The target was a putative bacterial pterin-4-alpha-carbinolamine dehydratase: MSKQAVLLDEAARQSLYSSCPAWTIASDGLVREWRFHSFVEAFGFMTQVALLAERANHHPEWSNVYNRVTIRLTTHDLGGLSSRDAELAQAIDSLSPTT

The starting binder was a 124-residue nanobody: QVQLVESGGGLVQAGGSLRLSCAASGFTVRFYPVGWYRQAPGKQRELVAAIFGDGSLNYGDSVKGRFTISRGNAKNTVYLQMNSLSVEDTAVYYCARETRVTDSDGTTEPEYYWGQGTQVTVSS

The site lay mainly along the target's strands, at T24 to A26 and V31 to R35, and in the adjoining loops. It mixed hydrophobic side chains such as V31 and W34 with charged ones, including D28, E33, R35, R68 and R72. Numbering is sequential along each chain and follows no antibody scheme.

All structures and binding effects here are computed estimates, presumably reasonable but never measured. Each mutant was made from the best design so far, called the parent.

The first mutant carried R30F in CDR1, where the arginine had formed a salt bridge with target D28 while lying near the like-charged target R72. After R30F, the binder was predicted to bind more loosely, and the parent was kept. The mutant could not be placed reliably on the target. Losing the salt bridge may have cost more than relieving the repulsion gained.

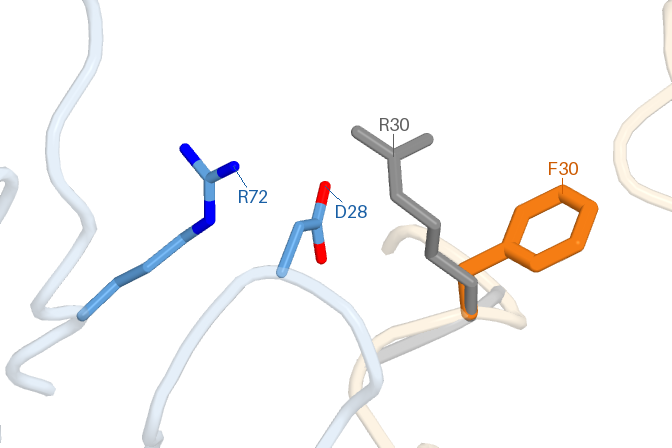
R30F is shown near target D28 and R72, with the old side chain gray, the new one orange and target residues blue. Dashes in these pictures mark polar contacts in a single prediction; the text goes by what most predictions agree on, which may be fewer bonds.

G53Q, V101H and E111D came together. Binder G53 had shared a backbone hydrogen bond with target S27, V101 had rested against target E33 and R35, and E111 had formed salt bridges with target R35 and R68. Relative to the parent, the set weakened the predicted association. No dependable pose emerged. A shorter acid might struggle to reach the arginines, but any of the substitutions could have been responsible.

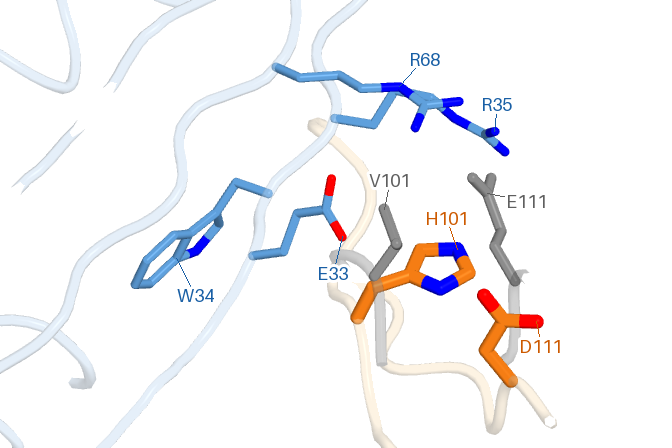
V101H and E111D are shown with target E33, W34, R35 and R68.

Y32L and S104K replaced a tyrosine lying against target V31 and a serine that hydrogen-bonded to target H37 and the backbone of target R35. Built from the parent, this mutant was predicted to be the weaker binder. Its placement was uncertain, so the missing ring and the longer, charged side chain were both plausible causes.

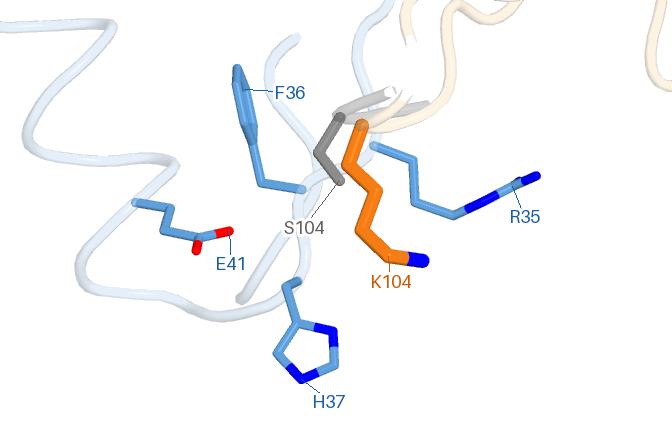
S104K is shown with target R35, F36, H37 and E41.

R97L removed a CDR3 arginine that had formed a salt bridge with target E33. Introduced into the parent, it produced no net change in modelled binding and was not adopted. The leucine made no lasting contact with the target, which suggests the salt bridge was dispensable. Charge pairs often contribute little overall, because both partners give up interactions with water.

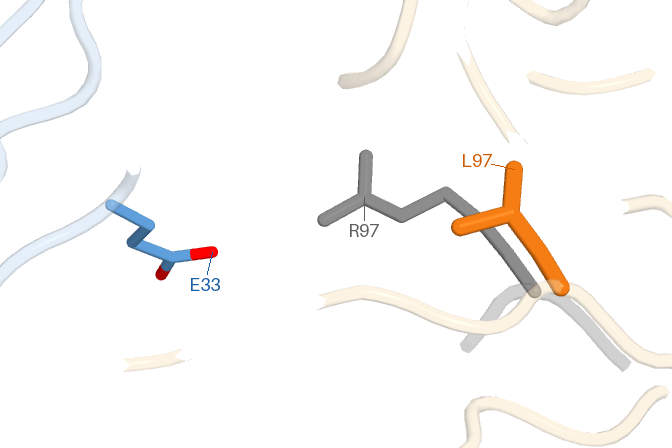
R97L is shown beside target E33.

Y32Q and E111S altered the tyrosine on target V31 and the glutamate paired with target R35 and R68. The mutant's affinity was estimated to be lower than the parent's. Its contacts could not be trusted, although it had given up both an aromatic surface and a complementary charge, and either might have mattered.

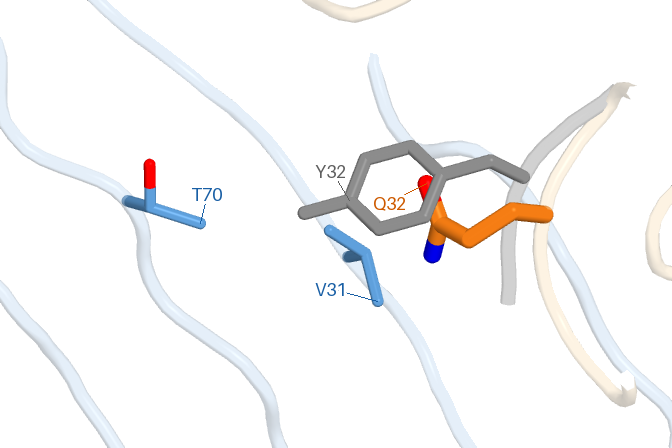
Y32Q is overlaid on the parent's pose near target V31 and T70.

The next mutant combined F31D, R100L and V101F. Binder F31 had nestled against target D28, V31 and R72, R100 had hydrogen-bonded to the backbone of target P21, and V101 had touched target E33 and R35. The mutant was computed to be a worse binder than the parent and had no well-defined pose. An acid beside target D28 could be unfavorable, but that effect was not isolated.

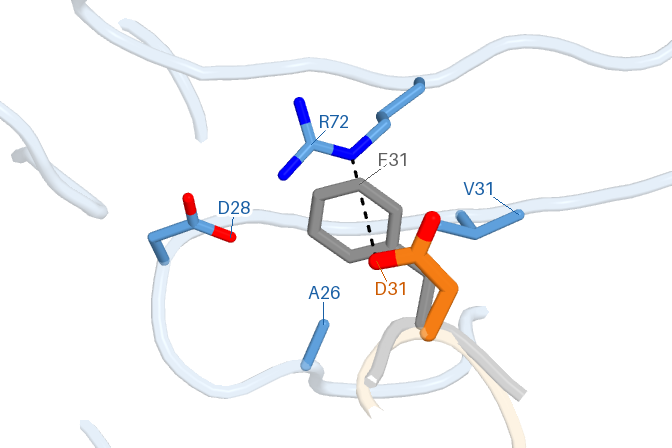
F31D is shown with target A26, D28, V31 and R72.

T102K, S104W and G106N all fell in CDR3. Binder T102 had paired its backbone with target E33 and R35, hydrogen-bonded to target R32 and leaned on target W34. S104 had bonded to target R35 and H37, while G106 only grazed target T98. After these substitutions, the binder was expected to hold less tightly, and the starting design remained the parent. No convincing complex was obtained. Larger side chains may have disturbed the close pairing of the two backbones.

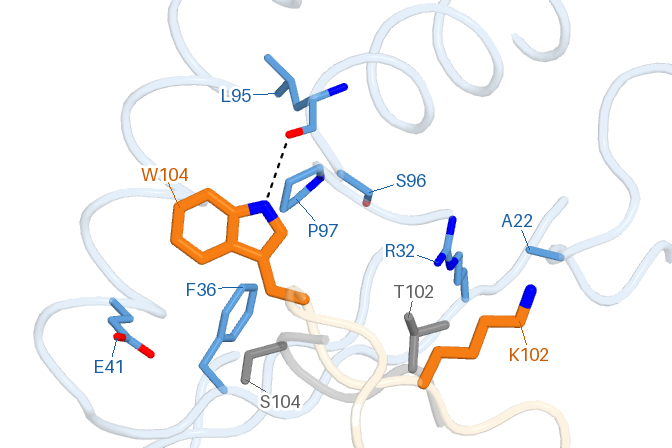
S104W and T102K are shown with target A22, R32, F36, E41 and P97.

R100K exchanged one basic residue for another where CDR3 hydrogen-bonded to the backbone of target P21. Relative to the parent, it greatly strengthened the predicted association, and this mutant became the parent. The lysine kept the hydrogen bond and also packed against target A22, while binder R97 lost its salt bridge with target E33. Lysine's compact charged tip probably fitted this target loop better than arginine's broad guanidinium group.

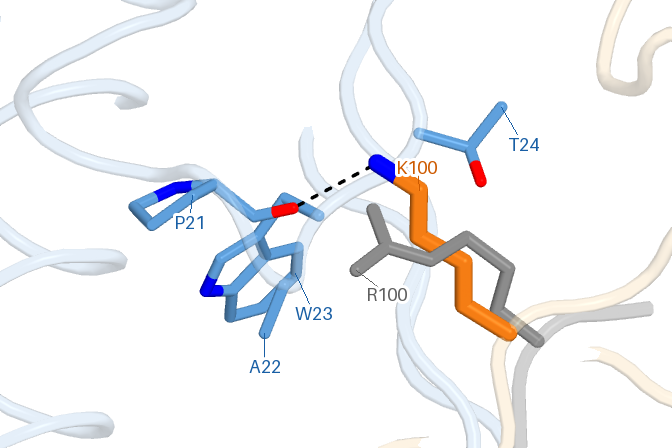
R100K is shown with target P21, A22, W23 and T24.

F31Y added a hydroxyl to the CDR1 ring that lay against target V31 and R72. Built from the new parent, this mutant was predicted to be the stronger binder and was carried forward. The tyrosine preserved the packing and added a hydrogen bond to target R72. That likely explains the gain, since tyrosine suits a patch where nonpolar surface meets a charged group.

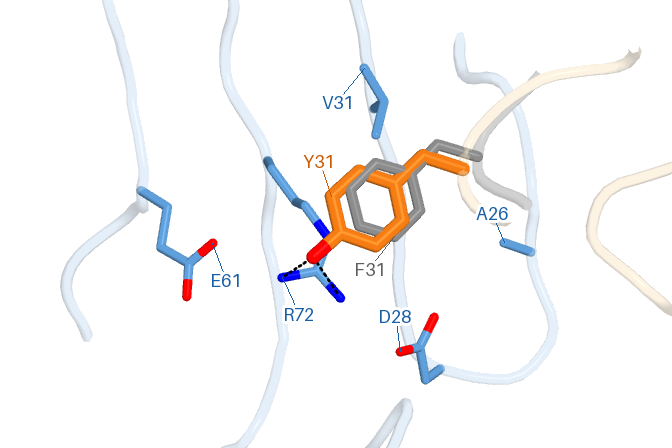
F31Y is shown with target A26, D28, V31, E61 and R72.

Y31Q, D103E and T107W were then made together. Binder Y31 had held target V31 and R72, whereas D103 only brushed target R35 and T107 had no consistent partner. Introduced into the parent, they produced a large loss in computed binding. The pose was unresolved. Removing the ring was a natural suspect, though the CDR3 substitutions may have contributed.

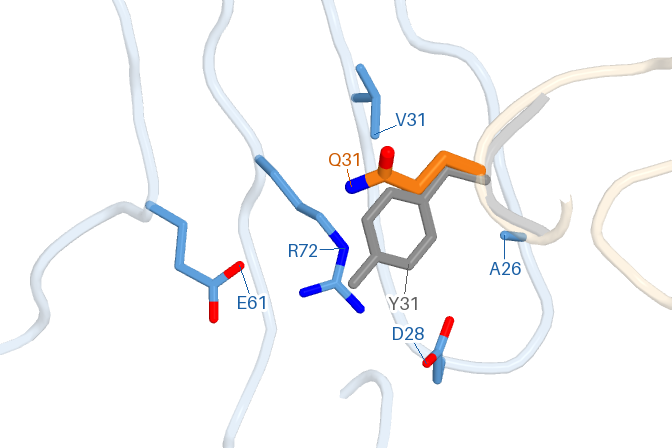
Y31Q is overlaid on the parent's pose near target D28, V31 and R72.

R30S, G53A and T108V followed. Binder R30 had sat by target D28 and R72, G53 had bonded to the backbone of target S27, and T108 had lightly touched target A22 and R32. The mutant's affinity was estimated to be higher than the parent's, and all three substitutions were kept.

A53 now packed against target A26, while S30 and V108 only skimmed target A26 and A22, respectively. Elsewhere, binder D54 gained a backbone hydrogen bond with target I25, V101 reached target W34, and K100 traded its packing on target A22 for a bond to the backbone of target W23. The loops seem to have settled differently, but no single substitution can take the credit.

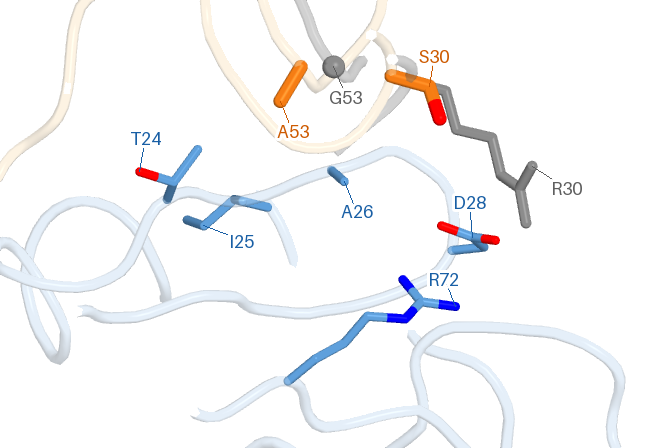
G53A and R30S are shown with target T24, I25, A26, D28 and R72.

K100M and T102Y replaced the lysine bonded to the backbone of target P21 and W23 and the threonine lying along target R32 to R35. This mutant was predicted to be a far worse binder than the parent and could not be positioned with confidence. Methionine cannot donate lysine's side-chain hydrogen bonds, and tyrosine may be too large for the threonine's place, so either could account for the loss.

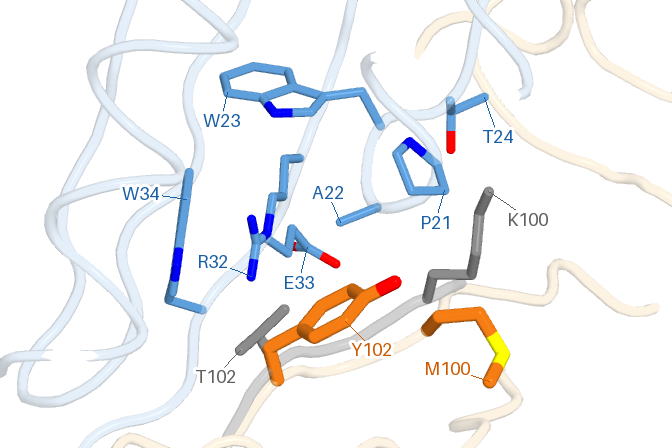
T102Y and K100M are shown with target P21 to T24 and R32 to W34.

P33D and N58K changed a CDR1 proline in marginal contact with target T24 and a CDR2 asparagine with no regular target partner. After these substitutions, the binder was predicted to bind more tightly, and it became the parent. Neither new residue engaged the target more than before, and binder E111 now lay near the like-charged target E33. The contacts do not explain this gain.

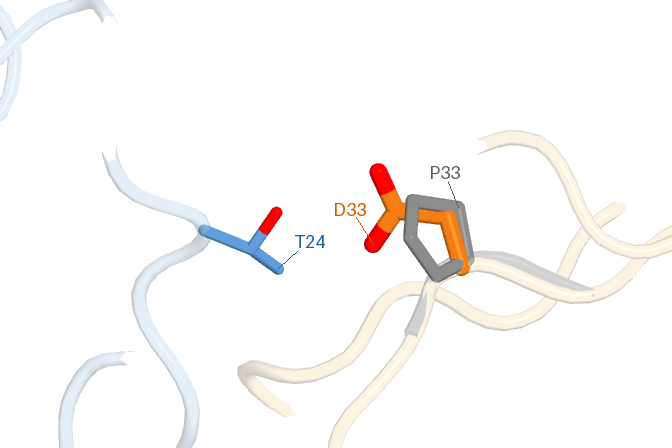
P33D is shown beside target T24.

G106Y put a large ring at a CDR3 position that had just reached target P97. Relative to the parent, it sharply weakened the modelled association, leaving no reliable pose. Glycine allows backbone angles that other residues resist, so tyrosine may have distorted the loop or simply lacked room.

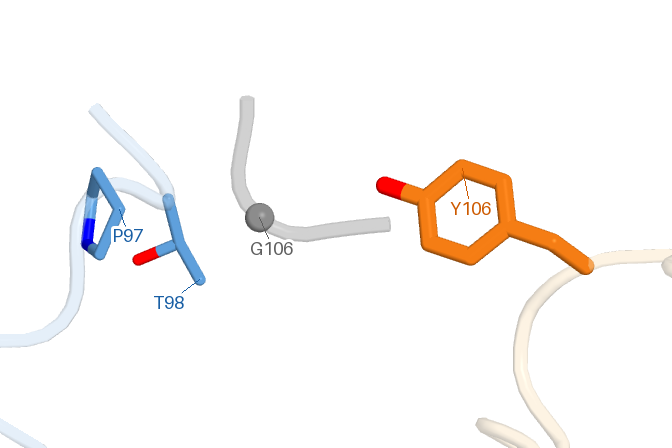
G106Y is overlaid on the parent's pose near target P97 and T98.

A53I was paired with D105S. Binder A53 had packed against target A26 and shared a backbone hydrogen bond with target S27, while D105 grazed target P97. Built from the parent, this mutant was predicted to be much the weaker binder. I53 spread over target T24, I25 and A26, and S105 brushed target P97 and T98. However, binder Y32 lost its hold on target V31 and E33, and D54 lost its hydrogen bond to target Y17. The bulkier isoleucine may have pushed its neighbors away from the target.

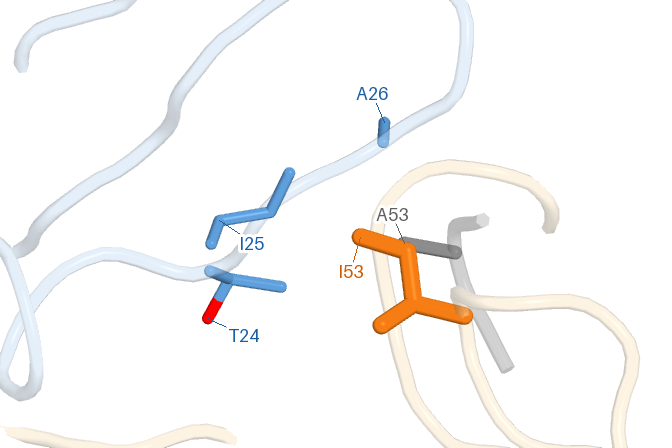
A53I is shown with target T24, I25 and A26.

F52Y added a hydroxyl to a CDR2 ring that had no persistent target contact. Introduced into the parent, it produced no net change in predicted binding and was set aside. The tyrosine found no steady partner either, presumably because it lay too far from the target.

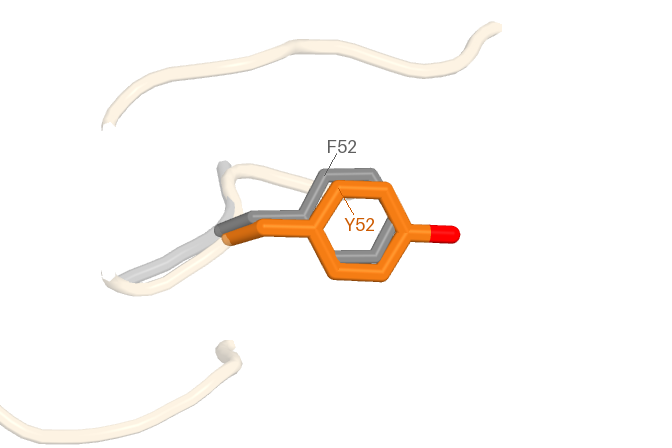
F52Y is shown with no target residue close enough to draw.

Y32R, T99V and S104G were combined. Binder Y32 had packed against target V31 and hydrogen-bonded to target E33, which T99 also touched. S104 had bonded to target R35, H37 and E41. The mutant's affinity was estimated to be lower than the parent's. The new arginine formed a salt bridge with target E33, while binder R97, which had regained that pairing, lost it. V99 still touched target E33, but G104 kept only the backbone bond to target R35. The new charge pair apparently did not repay the lost packing and hydrogen bonds.

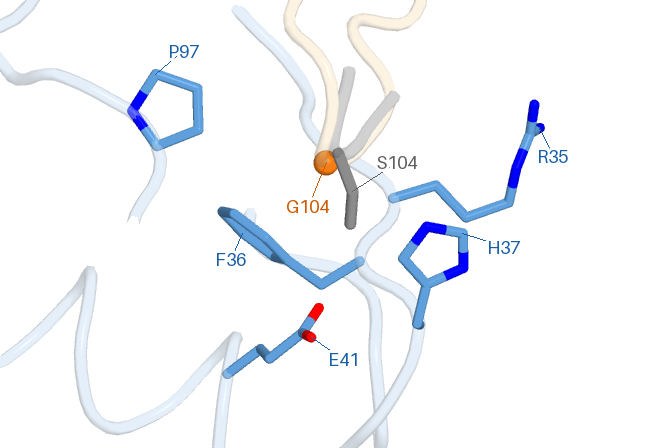
S104G is shown with target R35, F36, H37, E41 and P97.

D105S was also made alone, at the aspartate that skimmed target P97. This mutant was computed to be about as good a binder as the parent, which was retained. The serine made the same glancing contact. Its neutrality here points to A53I as the likely cause of the loss when the two were combined.

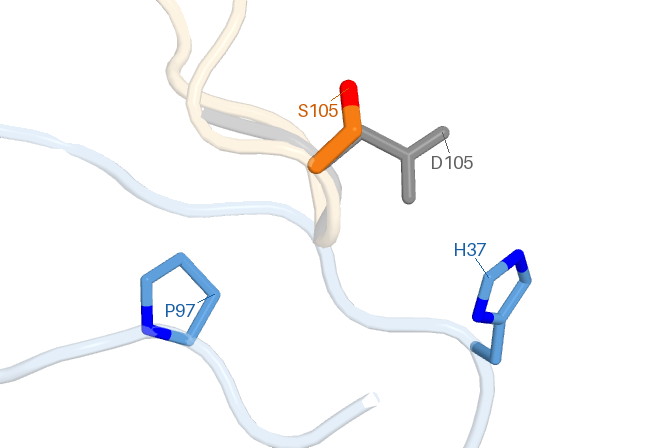
D105S is shown with target H37 and P97.

Y31F and T99K removed the hydroxyl bonded to target R72 and replaced the threonine resting on target E33. After these substitutions, the binder was expected to bind far more loosely, and the parent stood. F31 kept its packing without the hydrogen bond, and K99 formed a salt bridge with target E33 but approached the positive target R68. Binder Y32 and R97 lost their bonds to target E33 and V101 left target W34, although D103 gained a salt bridge with target R35. Reversing F31Y probably cost something, and the lysine may have added to it by upsetting the network around target E33.

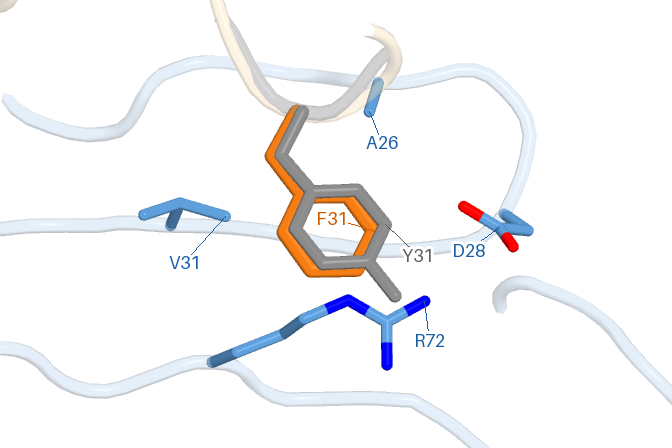
Y31F is shown with target A26, D28, V31 and R72.

The best design overall carried R30S, F31Y, P33D, G53A, N58K, R100K and T108V, and was predicted to bind far better than the start, with a confidently modelled interface.

Its sequence was: QVQLVESGGGLVQAGGSLRLSCAASGFTVSYYDVGWYRQAPGKQRELVAAIFADGSLKYGDSVKGRFTISRGNAKNTVYLQMNSLSVEDTAVYYCARETKVTDSDGTVEPEYYWGQGTQVTVSS

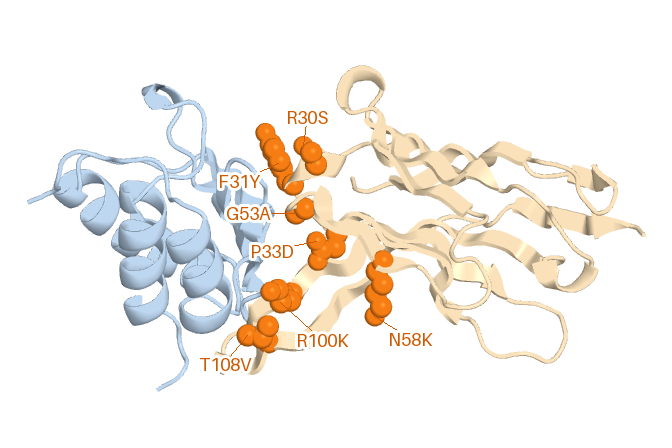
The final complex is shown with the target pale blue, the binder pale orange and the substituted side chains as orange spheres.

For this target, the predictions favor a CDR3 that pairs its backbone with the strand bearing target E33 and R35. Small hydroxyl residues at binder 102 and 104 supported that pairing, with V101 packed alongside and E111 facing target R35 and R68. The clearest individual preferences were lysine at binder 100, bonding to the backbone around target P21, and tyrosine at binder 31, covering target V31 and bonding to target R72. Binder Y32 and T99 near target E33, and a small residue at 53 beside D54, completed the interface, though support for these came from combined substitutions or contacts alone.

The predictions argue against a bulky replacement for binder G106 and, less directly, against bulk at 53, 102 and 104 or loss of the rings at 31 and 32. They also give little reason to pursue salt bridges with target E33: removing one left computed binding unchanged, and both mutants that introduced one lost existing contacts and fared worse.